The target was 4-oxalocrotonate tautomerase from Bacillota.

Target sequence: MPIINIKTLKLQQDKKNLIAERIYESTCNITAIPDIEIYFNEYDTYYIRGKLYDNENPVITVEIQGPAIEKEKISELSKAINEVILNTIENPNLKVNYFAYHFLGADNFAINGKLLSELLKE

Starting binder sequence: SDEKIMRRMRRLVRESGSPELKEFYRRVKANYESQLKALPAEEIKAYLDFSLYYVIKKIAEANQ

Modelled complex:
């Protein structure tokens, strides 16, 4: 159920596999919920401060939508994901620029067209 | 309400006989008890709702 979107430069498949495995382990350990979806969104172009970014200093942004967790656990997860990405992608100029964690609830998450709050009433 | 969700989850896990779901419940319970001081009630309930759904889903998958 945590939904993880990784906005990134194009990566080799073996790199994505390793990153996904380790991010799954970290997120599962923190949330206890093992239904974790990870999407790699590989960008063609990226702008920062109004200018087209060159590939010499690539940037990665990680966004998670999931159940509420404590601030300290969000911090722990952010640090773990940062380490996984930096250690897996061998580029000294790479930065994990942003990490954001958005809370979902039973009234703003739907499965097959039904709100989670409706599914749980039974 | 939180207690109701926890009781429902516990019952489903016990009835399932699944060691995996029993361990999942143990971890959820530990998180729930630790989060009483850290999160608003609405956010705790959301966490429990997702945990309950996971249990329901796994039981349904096992019974297919």
């Amino acid at each position: 159920m945590p939904i993880i979107n990784i906005k990134t430069l194009k990566l080799q498949q073996d790199k994505k596999n390793l990153i996904a495995e380790r991010i799954y382990e970290s997120t599962c350990n923190i949330t206890a919920i093992p239904d974790i979806e990870i999407y790699f969104n590989e960008y063609d172009t990226y702008y920062i401060r109004g200018k087209l970014y060159d590939n010499e200093n690539p940037v990665i942004t990680v966004e998670i939508q999931g159940p509420a967790i404590e601030k300290e656990k969000i911090s722990e997860l952010s640090k773990a994901i940062n380490e996984v990405i930096l250690n897996t992608i061998e580029n000294p100029n790479l930065k994990v620029n942003y990490f954001a964690y958005h809370f979902l609830g039973a009234d703003n998450f739907a499965i097959n067209g039904k709100l989670l709050s409706e599914l749980l009433k039974e | 309400s939180d207690e109701k969700i926890m009781r429902r989850m516990r019952r489903l896990v016990r009835e399932s006989g699944s060691p995996e779901l029993k361990e999942f419940y143990r971890r959820v319970k530990a998180n729930y008890e630790s989060q009483l001081k850290a999160l608003p009630a609405e956010e705790i309930k959301a966490y429990l709702d997702f945990s309950l759904y996971y249990v329901i889903k796994k039981i349904a998958e096992a019974n297919q």

Every structure and outcome described here was computed, and none was confirmed by experiment.

The first mutant paired N31A with S51A and was predicted to be indistinguishable from the starting binder, which remained the working design. Binder N31, in helix 2, had only grazed target I30, T31 and A32, and alanine gave up even that. Position 51, in helix 3, brushed target I33 as either residue. Neither small polar side chain seemed to have been contributing much.

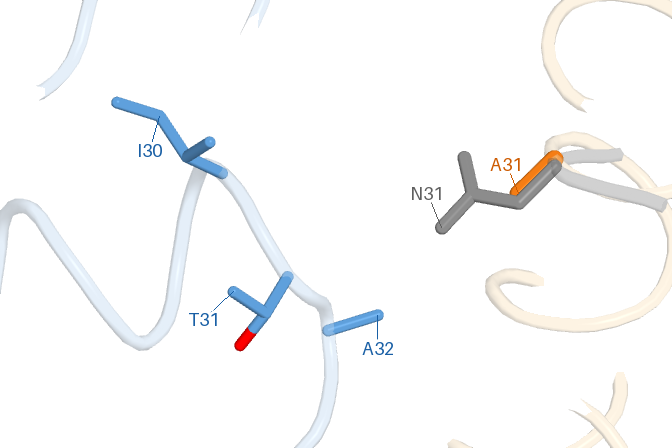
The N31A swap beside target I30, T31 and A32, with the old side chain in gray, the new one in orange and target residues in blue. Throughout, dashed lines are the polar contacts of just the one model drawn; some don't hold up in repeat predictions, and the text doesn't count them.

With R8M and S34A, the binder was expected to hold the target about as well as the working design, and neither swap was kept. Binder R8, in helix 1, had hydrogen-bonded to the backbone of target L120 and rested against E122, while methionine made no lasting contact. Alanine at 34 lost a faint touch on target E70. These contacts appeared dispensable, a reminder that a modelled hydrogen bond need not be an important one.

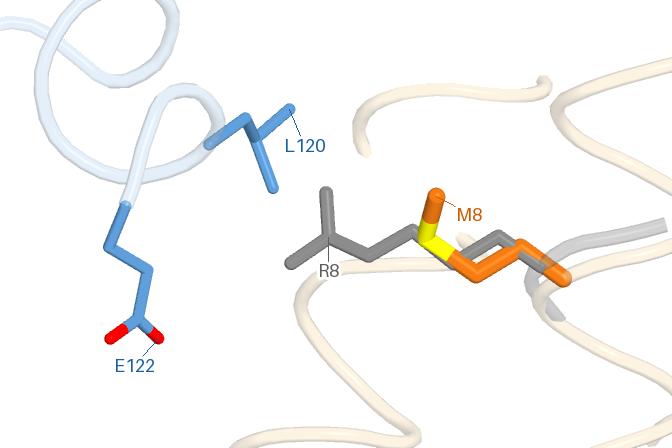
The R8M swap with target L120 and E122.

When the binder carried D49A and Y53T, its predicted affinity fell, and the pair was dropped. In helix 3, binder D49 had lain against target A106 and L120, and Y53 against I111, L116 and L120. The mutant could not be placed reliably, so its contacts were unknown. Shortening both side chains plausibly uncovered this nonpolar patch, though the loss could not be assigned to either.

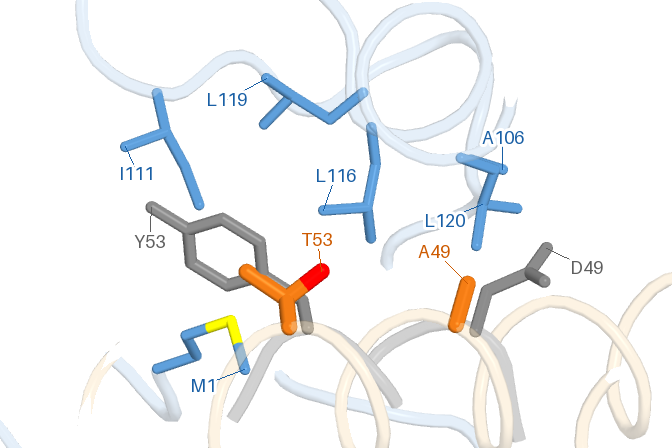
The D49A and Y53T swaps with target A106, I111, L116 and L120 among the surrounding residues.

A38S with F50W gave a probably tighter binder, which became the working design. Binder F50 had sat among target M1, P67, L104, G105, F109 and L116. Tryptophan kept most of these neighbors, reached P2, I33 and G66, and hydrogen-bonded to the L104 backbone. Its larger ring system, with an NH donor that phenylalanine lacks, seemed well suited to this pocket.

Serine at 38 touched target E70 more lightly than alanine had. Elsewhere, binder S34 gained a hydrogen bond to E70, Y53 reached target L119, and L39 left target A68. Tryptophan was the likelier source of the gain, but the swaps were never separated.

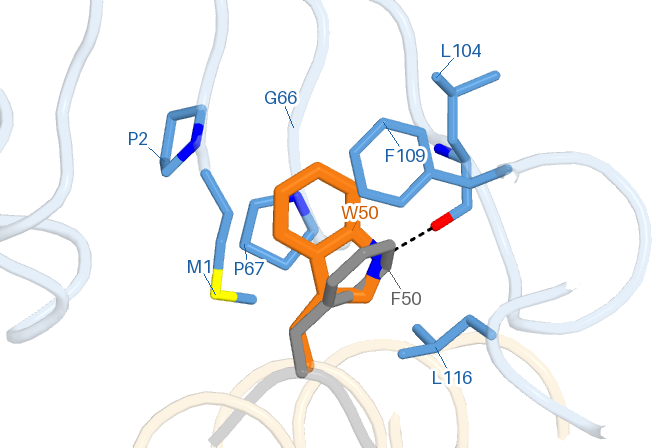
The F50W swap with target M1, P2, G66, P67, L104, F109 and L116.

The Q35A and I44T mutant was predicted to bind better than the working design and replaced it. Binder Q35, in helix 2, had leaned on target E70, which alanine only skimmed. Position 44, in helix 3, had no persistent contact before or after. Binder L39 regained target A68, so a smaller residue at 35 may have let the nearby loop settle, although I44T could also have contributed.

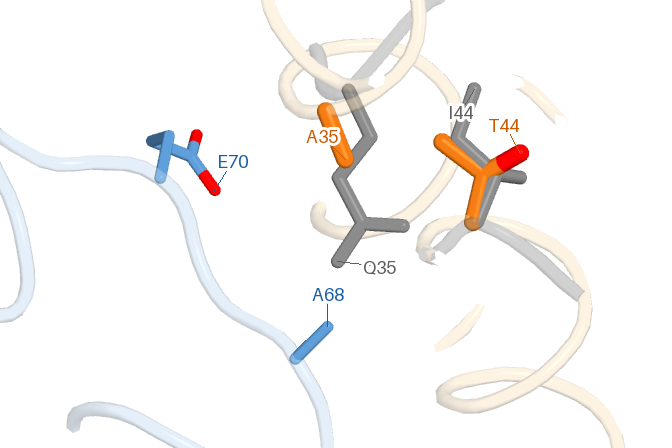
The Q35A and I44T swaps, with target A68 and E70.

With P40S, the computed affinity held steady, and proline stayed. Neither residue at this binder loop position engaged the target. A hydrogen bond appeared between the backbone of binder A35 and target E70, without evident benefit. The loop apparently did not depend on the rigidity of proline.

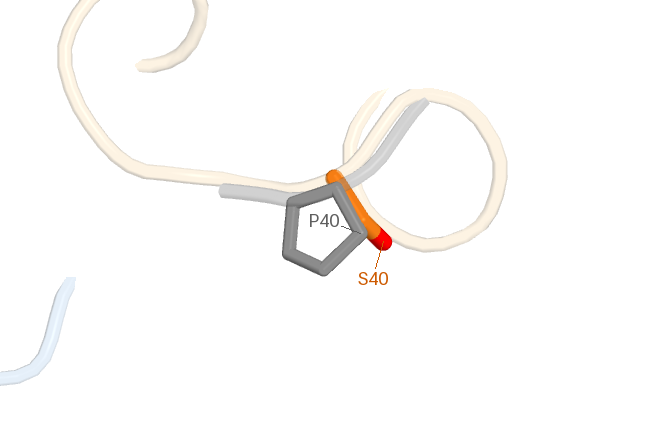
The P40S swap, with no target residue close enough to draw.

R27G came out as probably far looser than the working design and was discarded. Binder R27, in helix 2, had hydrogen-bonded to the backbones of target C28 and N29 and lain against A32. Glycine lost all of this, and a new contact between binder Y54 and target M1 did not compensate. Besides lacking a side chain, glycine tends to destabilize helices, which may have added to the cost.

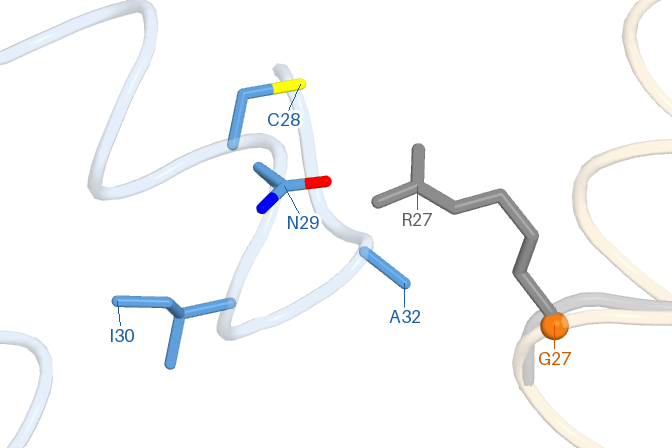
The R27G swap with target C28, N29, I30 and A32.

The D2L mutant was modelled as binding better than the working design and was carried forward. Position 2, at the start of binder helix 1, made no steady contact as aspartate or leucine. The hydrogen bond from the binder's A35 backbone to target E70 appeared again, but it had also accompanied the neutral P40S. The contacts therefore did not explain this gain.

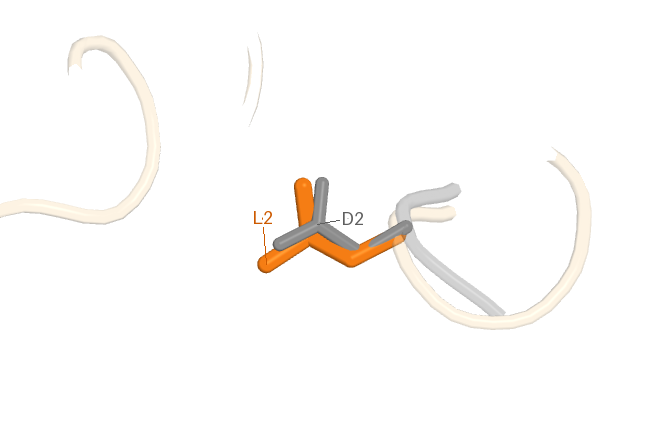
The D2L swap, with no target residue near enough to be shown.

When the binder took L39F and Y53V, its expected affinity fell, and both were set aside. Phenylalanine in the binder's loop met the same target residues as leucine had: A68, I69 and E70. Binder Y53 by then spanned target M1, I111, L116 and L119. Valine kept M1 and L116 and touched L120, but lost I111 and L119, while binder Y54 picked up target I33. As with threonine earlier, a short, branched residue at 53 may have lacked reach, though both results involved a second swap.

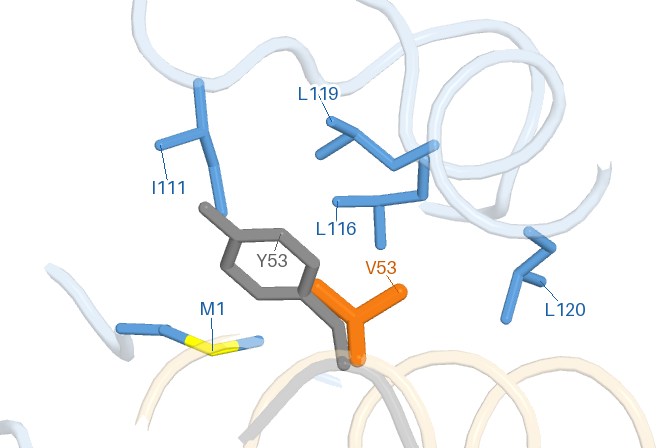
The Y53V swap with target M1, I111, L116, L119 and L120.

Y47A was probably looser than the working design and was not retained. Binder Y47, in helix 3, had hydrogen-bonded to the backbone of target T31 and rested on P67. Alanine merely brushed P67 and A68, and binder F24 lost target P34. Tyrosine seemed to do two jobs here, offering a ring to the proline and a hydroxyl to the backbone.

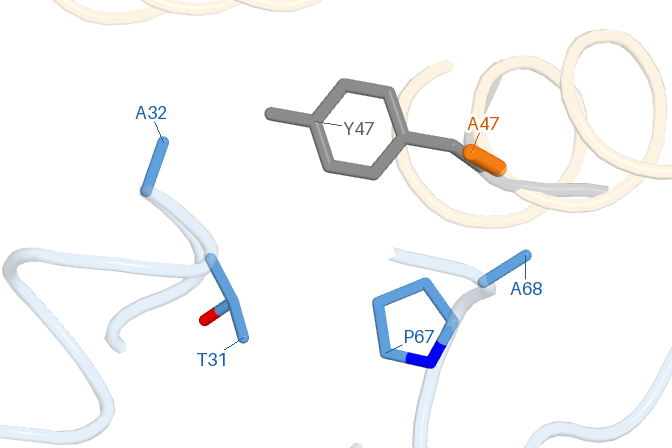
The Y47A swap with target T31, A32, P67 and A68.

The W50V and S51W mutant was predicted to bind far worse than the working design, which stood. Binder W50 had filled the pocket lined by target M1, P2, I33, G66, P67, L104, F109 and L116, whereas S51 had only grazed I33. No trustworthy arrangement of the mutant complex emerged. Valine may have left the pocket largely empty, tryptophan at 51 may have crowded the interface, or both.

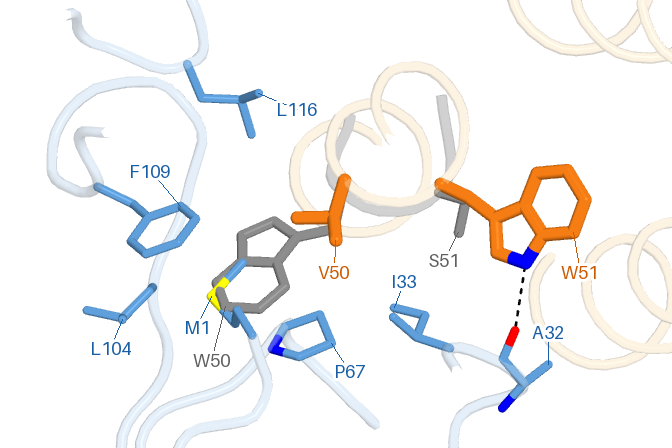
The W50V and S51W swaps with target M1, I33, P67, L104, F109 and L116 among their neighbors.

With R8K and D49V, predicted affinity fell steeply, and neither swap survived. Lysine lost binder R8's hydrogen bond to the target L120 backbone and its salt bridge with E122. Valine at 49 kept target L120 but traded A106 for L116.

The changes spread further. Binder N31, K45 and A46 gained contacts with target T31, A106 and G105 respectively, while binder F24 lost target I33, and binder A35 and L39 lost E70. This suggested that the binder had shifted. Since R8M had been tolerated in an earlier pair, D49V was the stronger suspect.

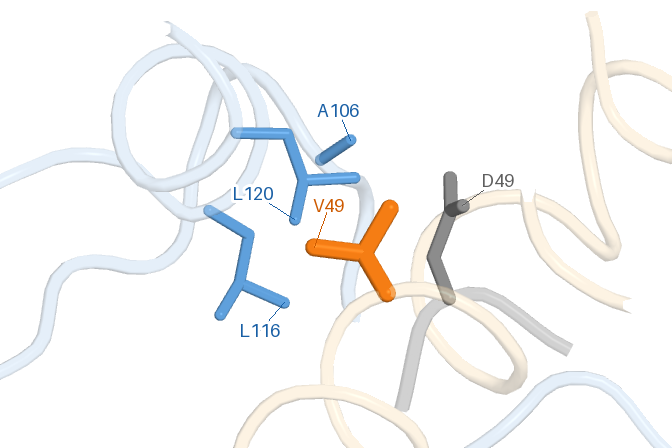
The D49V swap with target A106, L116 and L120.

A35N gave a probably looser binder, so alanine stayed. The backbone of binder A35 had hydrogen-bonded to target E70, but asparagine lost that bond and only skimmed A68 and E70. Binder S38 moved against E70 and hydrogen-bonded to it, without rescuing the result. Alanine had also done better than glutamine, in a paired swap, so this spot seemed to prefer a small, helix-favoring residue to an amide.

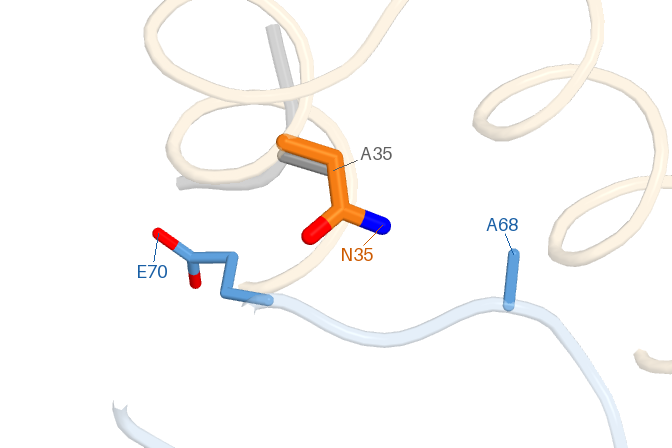
The A35N swap with target A68 and E70.

The D49S mutant was computed to bind far worse than the working design and was rejected. Serine touched target L116 in place of A106 and L120. Binder N31, K45 and A46 made the same new contacts as in the D49V mutant, while binder R8 lost its bond to target L120 and F24 lost target A32 and I33.

This single swap showed that position 49 mattered in its own right. Polar serine and nonpolar valine accompanied similar rearrangements, and the mutant containing alanine had also suffered. The shape or charge of aspartate may have kept the binder seated, although no salt bridge was seen for it.

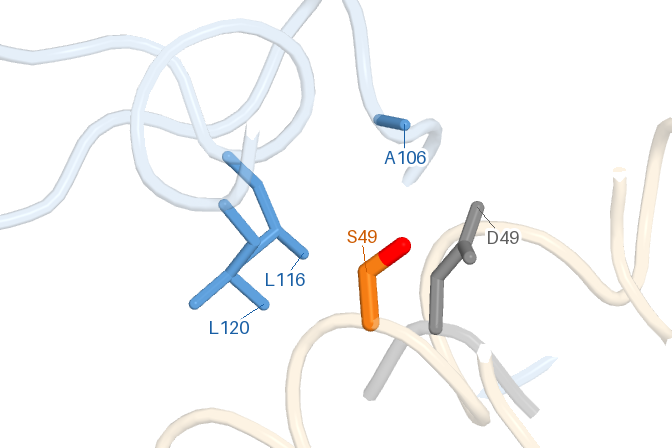
The D49S swap with target A106, L116 and L120.

When the binder carried R27H and L39I, its modelled affinity fell, and the working design was unchanged. Binder R27 no longer showed its earlier hydrogen bonds but still lay against target A32, which histidine scarcely reached. Isoleucine at 39 kept target A68 and E70 but lost I69, and binder S38 moved against E70. Each swap thinned a contact, so either could have been responsible.

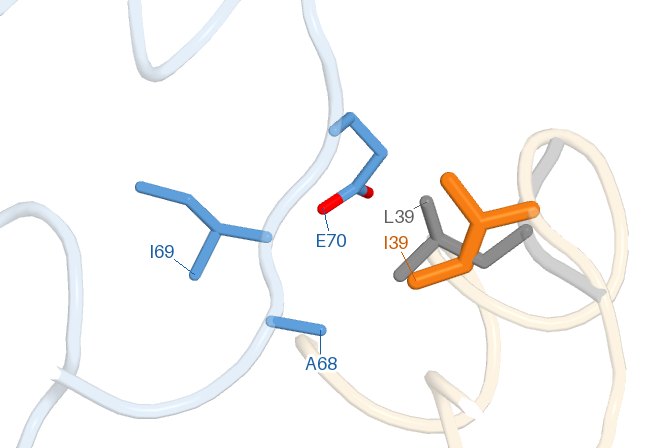
The L39I swap with target A68, I69 and E70.

L39M with E43V was probably looser than the working design and was passed over. Methionine preserved leucine's contacts with target A68, I69 and E70. Binder E43, in helix 3, had lain against target A68 and F103, and the shorter valine reached only F103. Binder F24, A35 and D49 also lost their links to target P34, E70 and A106 respectively. Glutamate's length may have helped seat the helix, but its role was not isolated.

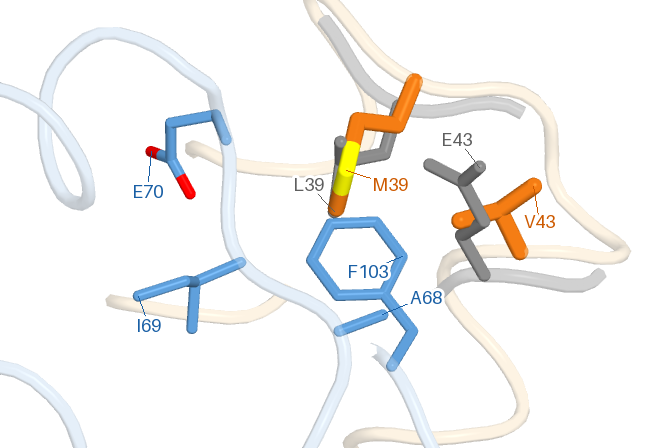
The L39M and E43V swaps with target A68, I69, E70 and F103.

The Y47V mutant was expected to bind far worse than the working design, and tyrosine was kept. Valine rested on target A68 but lost both P67 and the hydrogen bond to the T31 backbone, and binder F24 again left target P34. As with alanine, a short nonpolar group apparently could not replace the ring and hydroxyl. Valine's weaker preference for helices may explain why it cost more.

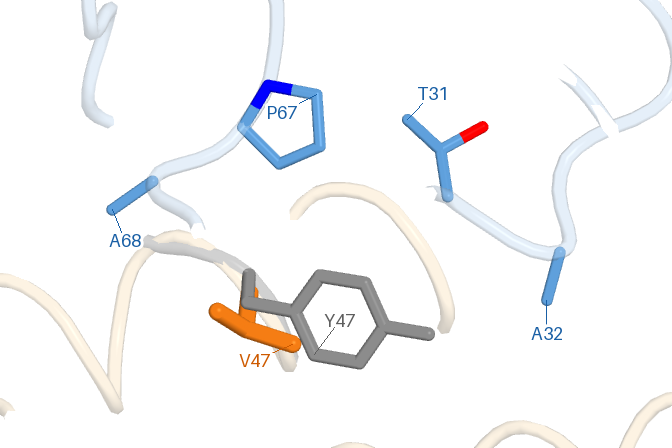
The Y47V swap with target T31, A32, P67 and A68.

With F24M and Y54D, predicted affinity dropped sharply, and the pair was abandoned. Binder F24, in helix 2, had covered target A32, I33 and P34, and Y54, in helix 3, had lain against target P34 and D35. The mutant had no dependable position on the target. It removed both rings from around P34 and may have brought a negative charge close to D35, but these effects could not be told apart.

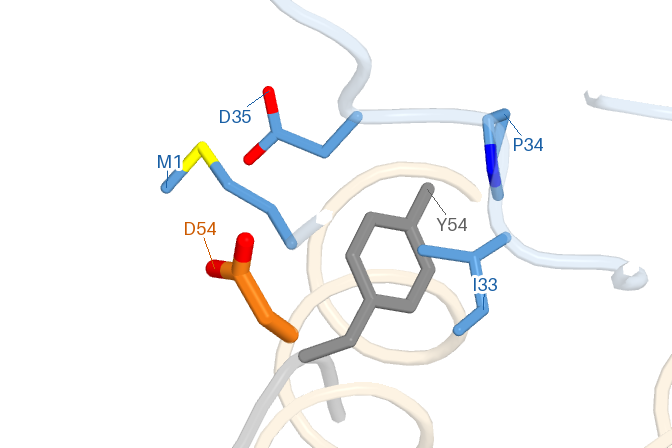
The Y54D swap with target M1, I33, P34 and D35.

The best design overall carried D2L, Q35A, A38S, I44T and F50W. It was predicted to bind far better than the starting binder, with a confidently modelled interface.

Final binder sequence: SLEKIMRRMRRLVRESGSPELKEFYRRVKANYESALKSLPAEETKAYLDWSLYYVIKKIAEANQ

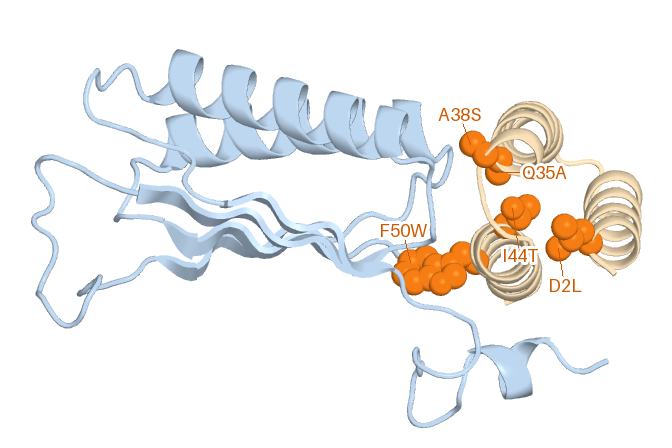
The final complex, with the target in pale blue, the binder in pale orange and the side chains that differ from the start as orange spheres.

The predictions favored a binder whose helix 3 presented large aromatic side chains to this target. They favored tryptophan at binder position 50, filling the pocket around target M1, P67 and F109 and bonding to the L104 backbone. Tyrosine suited position 47, where it linked target T31 and P67, and position 53, where it covered target I111, L116 and L119. Aspartate at binder position 49, beside target A106 and L120, was preferred to every alternative tried.

Around that center, the predictions favored arginine at binder position 27 against target A32, and alanine at 35 near target E70. Paired swaps gave weaker support to binder L39 and E43 along target A68 to E70 and F103, and to the rings of binder F24 and Y54 around target P34. Binder L52 on target L120 and the salt bridge from binder K57 to target D35 were present in both the starting and final designs but went untested. The changes to avoid, by these predictions, were shrinking the aromatic residues, replacing D49, and putting glycine at 27 or asparagine at 35.